Engineer: The surface this nanobody covers is a mostly helical patch of a Tox-MPTase4 domain-containing protein from Planctomycetota.

The target: MNEVGQLGGELFPKEKIPALVKYLERRGVYLHERINGSFDGVRGVMTLPRNPTRLNVSHELAHMLDYKKYGDDYYKLFTPAQREQMVLERLKNNRIWDQLNDLERDWSLNYPSTR

The starting binder: QVQLQESGGGLVQAGGSLRLSCAASGSISNMILLGWYRQAPGKQRELLASIIIFNFKSYADSVKDRFTISRDNAKNTVYLQINSLKPEDTAVYYCNSLRMIRENVPALYWGQGTQVTVSS

Folding the sequences together gives this model.
């Protein structure tokens, strides 16, 4: 179940999906539709649900940016929970943070400690 | 270039405790990741605990009830409190740190290690 998609957040604009795909492909990342969002830096694969929210997209982009910043050799030193905390900090420092609703911010704040 | 030096190891009876220290030659406040590992003879090095720059700590399941990582930025020192020690905790204990040496260039530094020996 797509937990983020059930928080009532604003949808990522459908007309911008082709540009997102192009942006990802230029970086060696291929987008697939799956129920849950994810990012696999080794395989270069991002998954997003159908009709993703802005948070769905921004969350996985943050994983990609962290992976690209550290590379596989150093990114693997972080635990899954630590990686989610790193994603949270990117979101909090991005203009999207103030555009999220309260449920989305609450979910984001609590998610790292569930991993 | 950062240098790390572990201390606080030694011989201790089973059930005892030690506090390991990892002194850095420079500031640790901006280090991305600080970690503690151990390696027993004939075994692979294993991660025990780590703390990222955002003060988010993680522990290996095997030690999470007995070990505590902490840091003192004023002293540029990372600690590992190791309690309820068992003979199987006998190993060389290492600290490491990950920092950016310049924009988008990470570097990983290791200490030389400190021996912990737990007698039955």

What touches what?

Analyst: Numbering each chain sequentially, the binder's CDR1 rests on target Y70, L77 and F78, CDR3 on K69, Y70, Y74 and L77, and CDR2 on residues from F78 to E89, plus P112. All structures and outcomes here are computed, with no experimental confirmation. Mutations are always in the binder, and each step is compared with the template, the best design so far.

Engineer: If the template acquires I to V at position 32 and I to L at position 52, which way does binding move?

Analyst: Probably nowhere, by prediction. V32 keeps target Y70 and F78. L52 adds target M86, while binder S58 stops packing against Q82. Neither conservative mutation is kept.

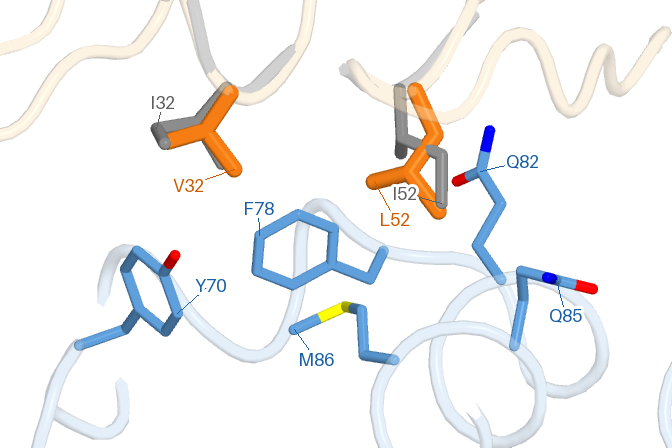
Positions 32 (I to V) and 52 (I to L), old side chains gray and new orange, with target Y70, F78, Q82 and M86 in blue. Throughout, dashed lines are the polar contacts of just the one model drawn; only those that persist from model to model count as bonds in the text.

Engineer: Does it bind better with F to R at position 54 and P to Y at position 106?

Analyst: No, the prediction is about the same. R54 gives up target M86 and E89, while Y106 adds Y70 and a backbone hydrogen bond to Y74. Gains may offset losses, and the template stays.

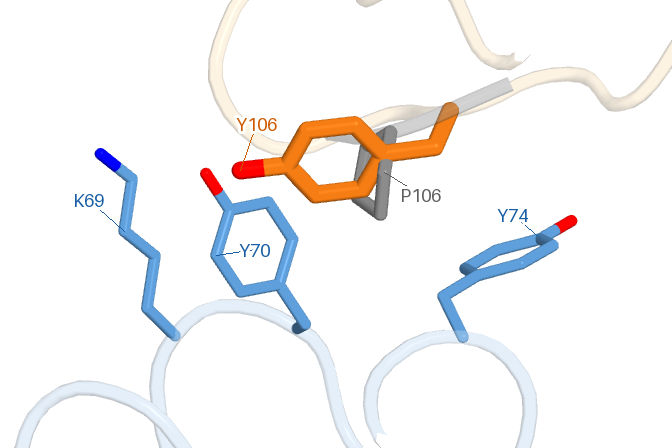
P to Y at position 106, beside target Y70 and Y74.

Engineer: Do L to Y at position 33 and S to G at position 58 make a better binder?

Analyst: No, a far worse one in prediction. Y33 still meets target L77 and F78, but binder L108 loses L77, perhaps through crowding. Glycine has no hydroxyl to keep serine's hydrogen bond to target T79.

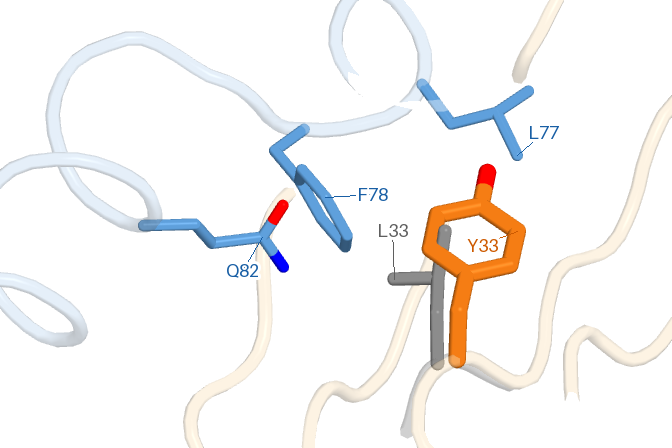
L to Y at position 33, beside target L77 and F78.

Engineer: Would F to Y at positions 54 and 56 outcompete the template?

Analyst: Plausibly not; they are predicted to be evenly matched. Y54 keeps target M86 and E89. Y56 gains a hydrogen bond to the backbone of target P112 but loses packing on Q82. The template stands.

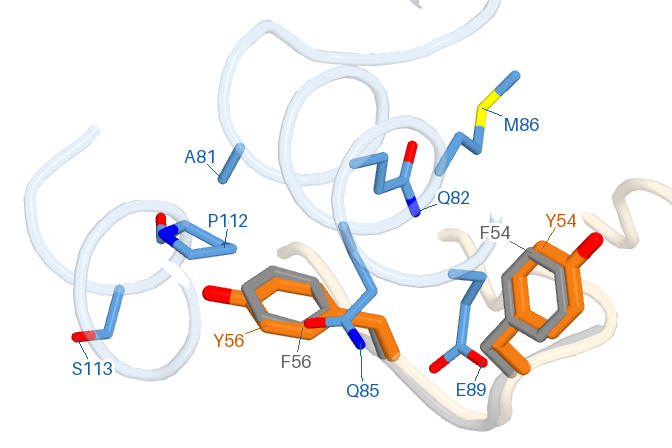
F to Y at positions 54 and 56, near target M86, E89 and P112.

Engineer: Where does binding go with S to A at position 50 and F to L at position 54?

Analyst: Sharply downward, the prediction says, with no dependable pose. Alanine cannot make serine's hydrogen bond to target Q82. That may be the larger loss, since position 54 has changed twice without evident harm.

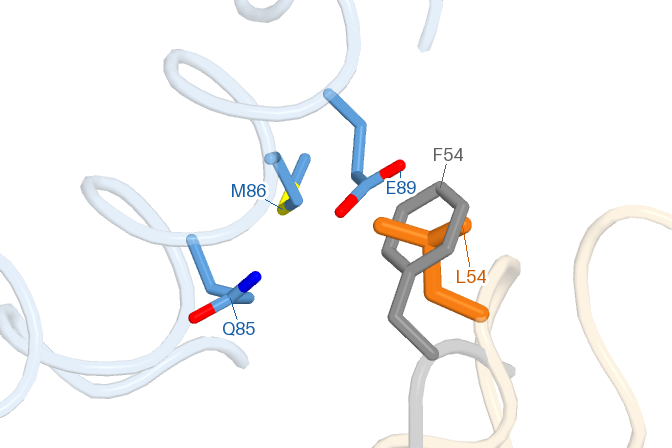
F to L at position 54, near target M86 and E89.

Engineer: Is binding better with L to F at position 98 and P to K at position 106?

Analyst: No, it is predicted to be much worse. Both keep their partners, with F98 adding target F78 and K106 adding Y70, so the contacts don't explain the drop.

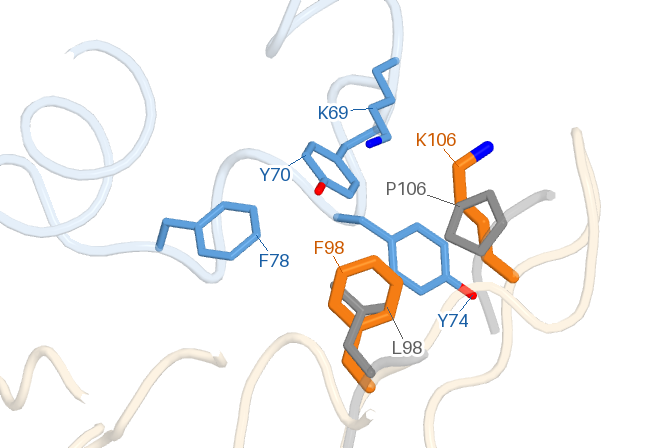
L to F at position 98 and P to K at position 106, near target Y70, Y74 and F78.

Engineer: Do I to Y at position 51 and L to I at position 108 improve the binder?

Analyst: No, it is modelled as far worse, and its placement is uncertain. I51 only grazes target Q82, while L108 lies against Y74 and L77. A bulky ring might disturb CDR2, or isoleucine's branching might fit poorly.

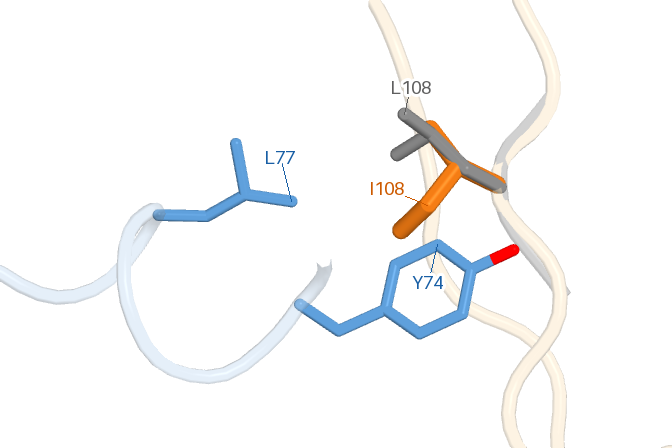
L to I at position 108, overlaid on the template's pose, with target Y74 and L77.

Engineer: Would I to V at position 32 with N to Y at position 104 beat the template?

Analyst: Yes, by prediction it would, and it becomes the template. N104 hardly reaches target K69, whereas Y104 packs against K68 and K69, plausibly because a ring suits lysine's long carbon chain. V32 holds Y70 but loses F78 in this model. Neither mutation appears alone, so credit is uncertain.

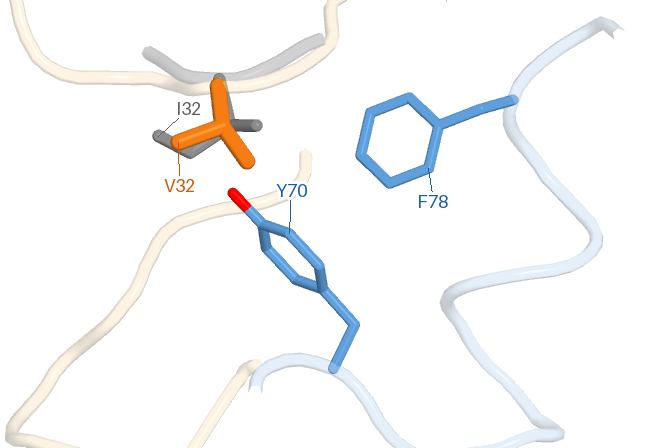
I to V at position 32, beside target Y70 and F78.

Engineer: If this template takes L to E at position 33 and L to Y at position 108, how does binding shift?

Analyst: Downward, in the prediction, and the pose changes. The leucines leave target Y74, L77 and F78. E33 instead meets target Y23 and forms a salt bridge with R27, while Y108 meets K22 and R26. A charge probably suits the original hydrophobic patch poorly.

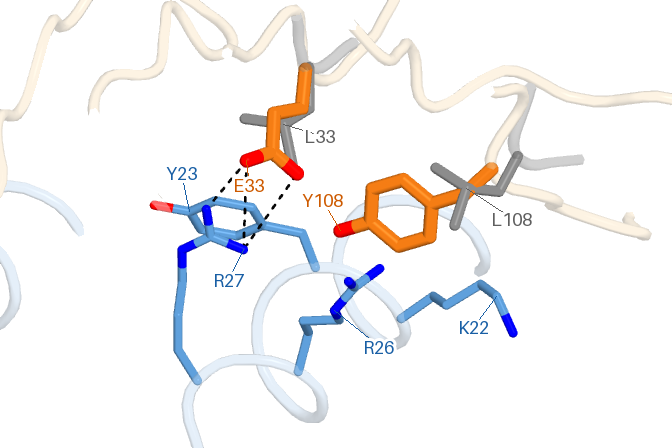
L to E at position 33 and L to Y at position 108, with the old binder overlaid on the new pose, near target K22, Y23, R26 and R27.

Engineer: Does it bind better with K to P at position 57 and R to K at position 99?

Analyst: Yes, better as predicted, and both enter the template. Position 57 still just brushes target Q82, position 99 has no lasting contact, and binder S58 loses its hydrogen bond to T79. Contacts don't explain the gain; proline might stiffen CDR2.

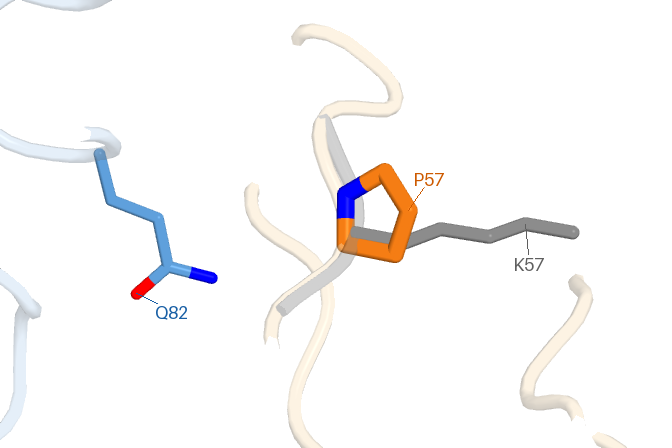
K to P at position 57, near target Q82.

Engineer: Do V to Y at position 32 and P to Y at position 106 make it a better binder?

Analyst: No, a much worse one, as modelled. Y32 loses target F78, which V32 touches in the current template. Y106 adds target K69, but binder M100 loses K69 and Y70, and L98 loses F78. Two new rings may crowd their neighbours.

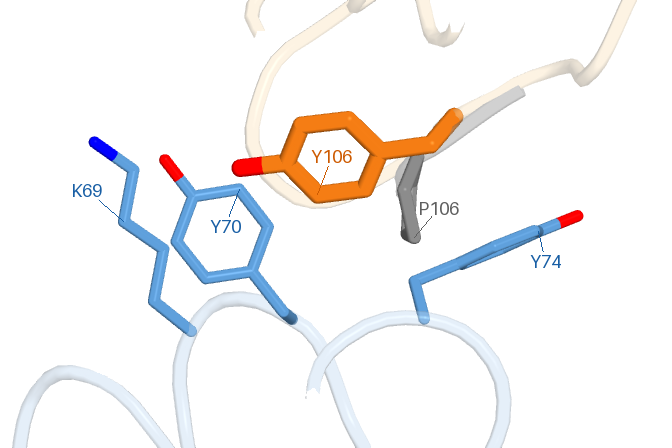
P to Y at position 106, beside target K69, Y70 and Y74.

Engineer: Would S to L at position 50 with L to F at position 108 outcompete the template?

Analyst: No, it is expected to lose badly, with no reliable pose. Leucine cannot hydrogen bond to target Q82 as serine does, and phenylalanine may be too bulky beside Y74 and L77.

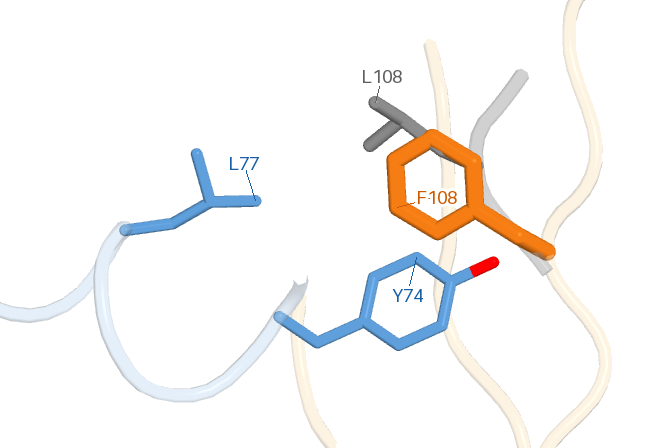
L to F at position 108, near target Y74 and L77.

Engineer: Which way does binding move with F to I at position 56 and P to V at position 106?

Analyst: Steeply down, by prediction. V106 keeps target Y70 and Y74. I56 retains Q82 and Q85 but loses A81 and P112, suggesting that spanning this surface takes a ring.

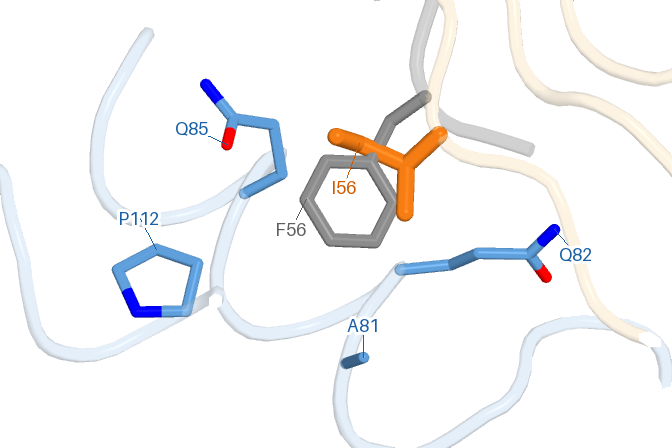
F to I at position 56, with target A81, Q82, Q85 and P112.

Engineer: Is the target bound better with I to Q at position 51 and P to L at position 106?

Analyst: No, predicted binding is worse. Both positions keep their contacts, but binder L98 loses target F78 and binder Y104 loses K68, hinting that CDR3 sits differently.

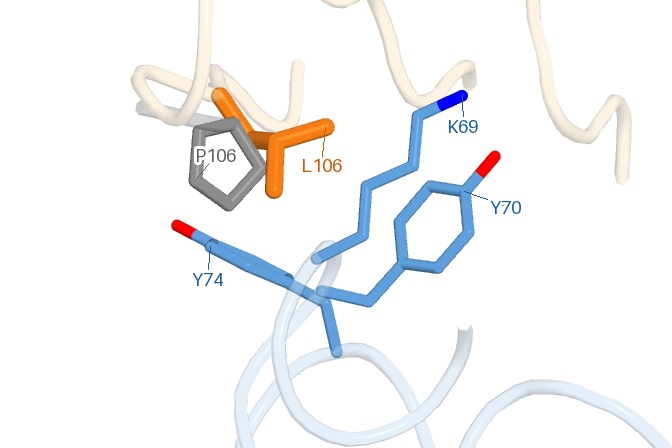
P to L at position 106, beside target Y70 and Y74.

Engineer: Do F to Y at position 56 and S to N at position 58 give a better binder?

Analyst: No, a worse one in the model. N58 still touches target T79. Y56 hydrogen bonds to the backbone of target P112 but stops packing against it and Q82. Y56 is tolerated earlier alongside Y54, so the cause is unclear.

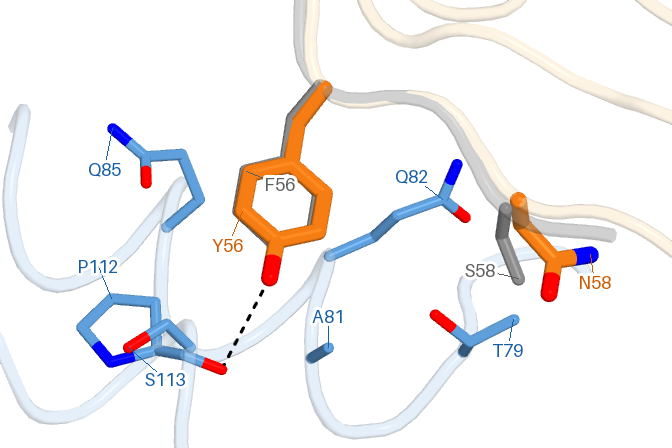
F to Y at position 56 and S to N at position 58, near target T79, Q82 and P112.

Engineer: Would V to I at position 32 with P to L at position 57 win against the template?

Analyst: No, it is predicted to lose heavily. Both positions keep their contacts, and binder S58 even regains its hydrogen bond to target T79. Lost proline rigidity could matter, but the contacts offer no explanation.

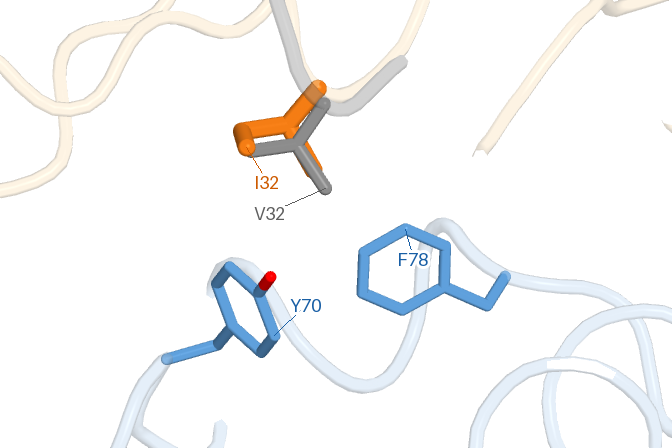
V to I at position 32, against target Y70 and F78.

Engineer: Where does binding head with V to I at position 32 and L to Y at position 108?

Analyst: Far downward, as computed. I32 keeps target Y70 and F78, and Y108 keeps Y74 and L77, but binder L98 loses F78 and binder P106 loses Y70. The added bulk may displace CDR3.

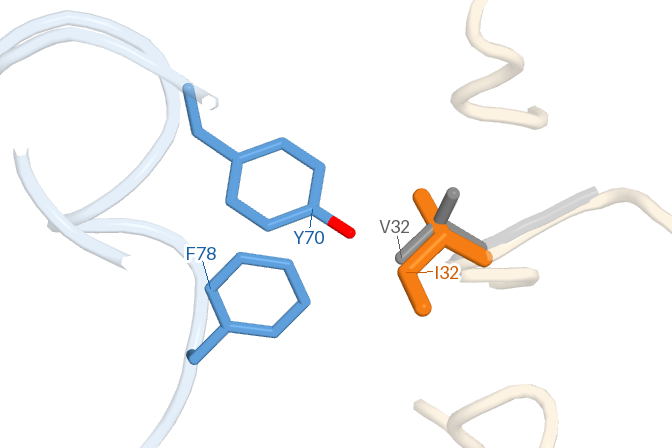
V to I at position 32, with target Y70 and F78.

Engineer: Does it bind better with F to S at position 56 and P to L at position 106?

Analyst: No, far worse in prediction. Small S56 keeps only the backbone hydrogen bond to target Q82, losing all the ring's packing. L106 holds target Y70 and Y74, but binder L98, M100 and Y104 each lose a partner.

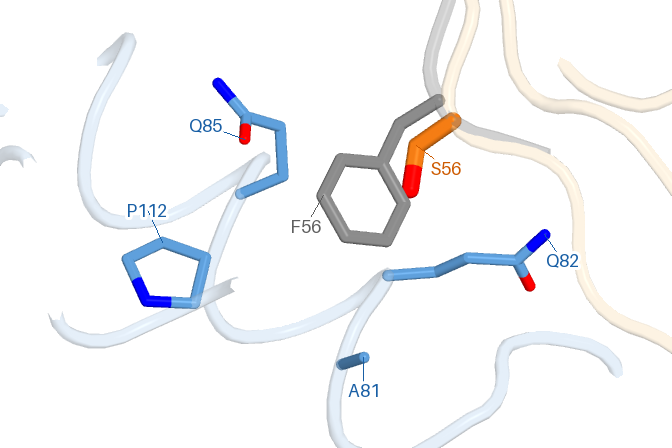
F to S at position 56, near target A81, Q82, Q85 and P112.

Engineer: Which design comes out best?

Analyst: The one carrying V32, P57, K99 and Y104, predicted to bind far better than the start, with a confidently modelled interface: QVQLQESGGGLVQAGGSLRLSCAASGSISNMVLLGWYRQAPGKQRELLASIIIFNFPSYADSVKDRFTISRDNAKNTVYLQINSLKPEDTAVYYCNSLKMIREYVPALYWGQGTQVTVSS

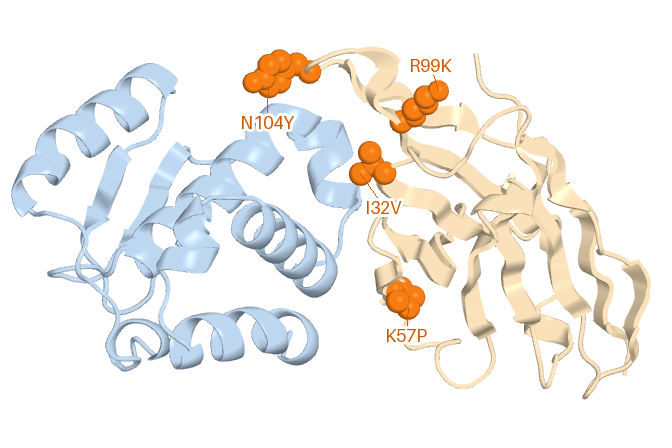
The final complex, target pale blue and binder pale orange, with the mutated side chains as orange spheres.

Engineer: So what does this target want?

Analyst: The predictions favor compact hydrophobic side chains, binder V32, L33, L98, P106 and L108, over target Y70, Y74, L77 and F78, with M100 and an aromatic Y104 toward target K68 and K69. Around target Q82, they favor binder S50 for a small hydrogen-bonding partner, I52 for packing, and a ring at 56 reaching P112. Binder position 54 looks more forgiving, and P57 and K99 are favored as a pair despite little contact.

Since mutations come in pairs, individual blame is an inference. Still, the predictions argue against losing serine at 50 or 58, removing the ring at 56, putting charge or bulk at 33, and replacing I51 or L108.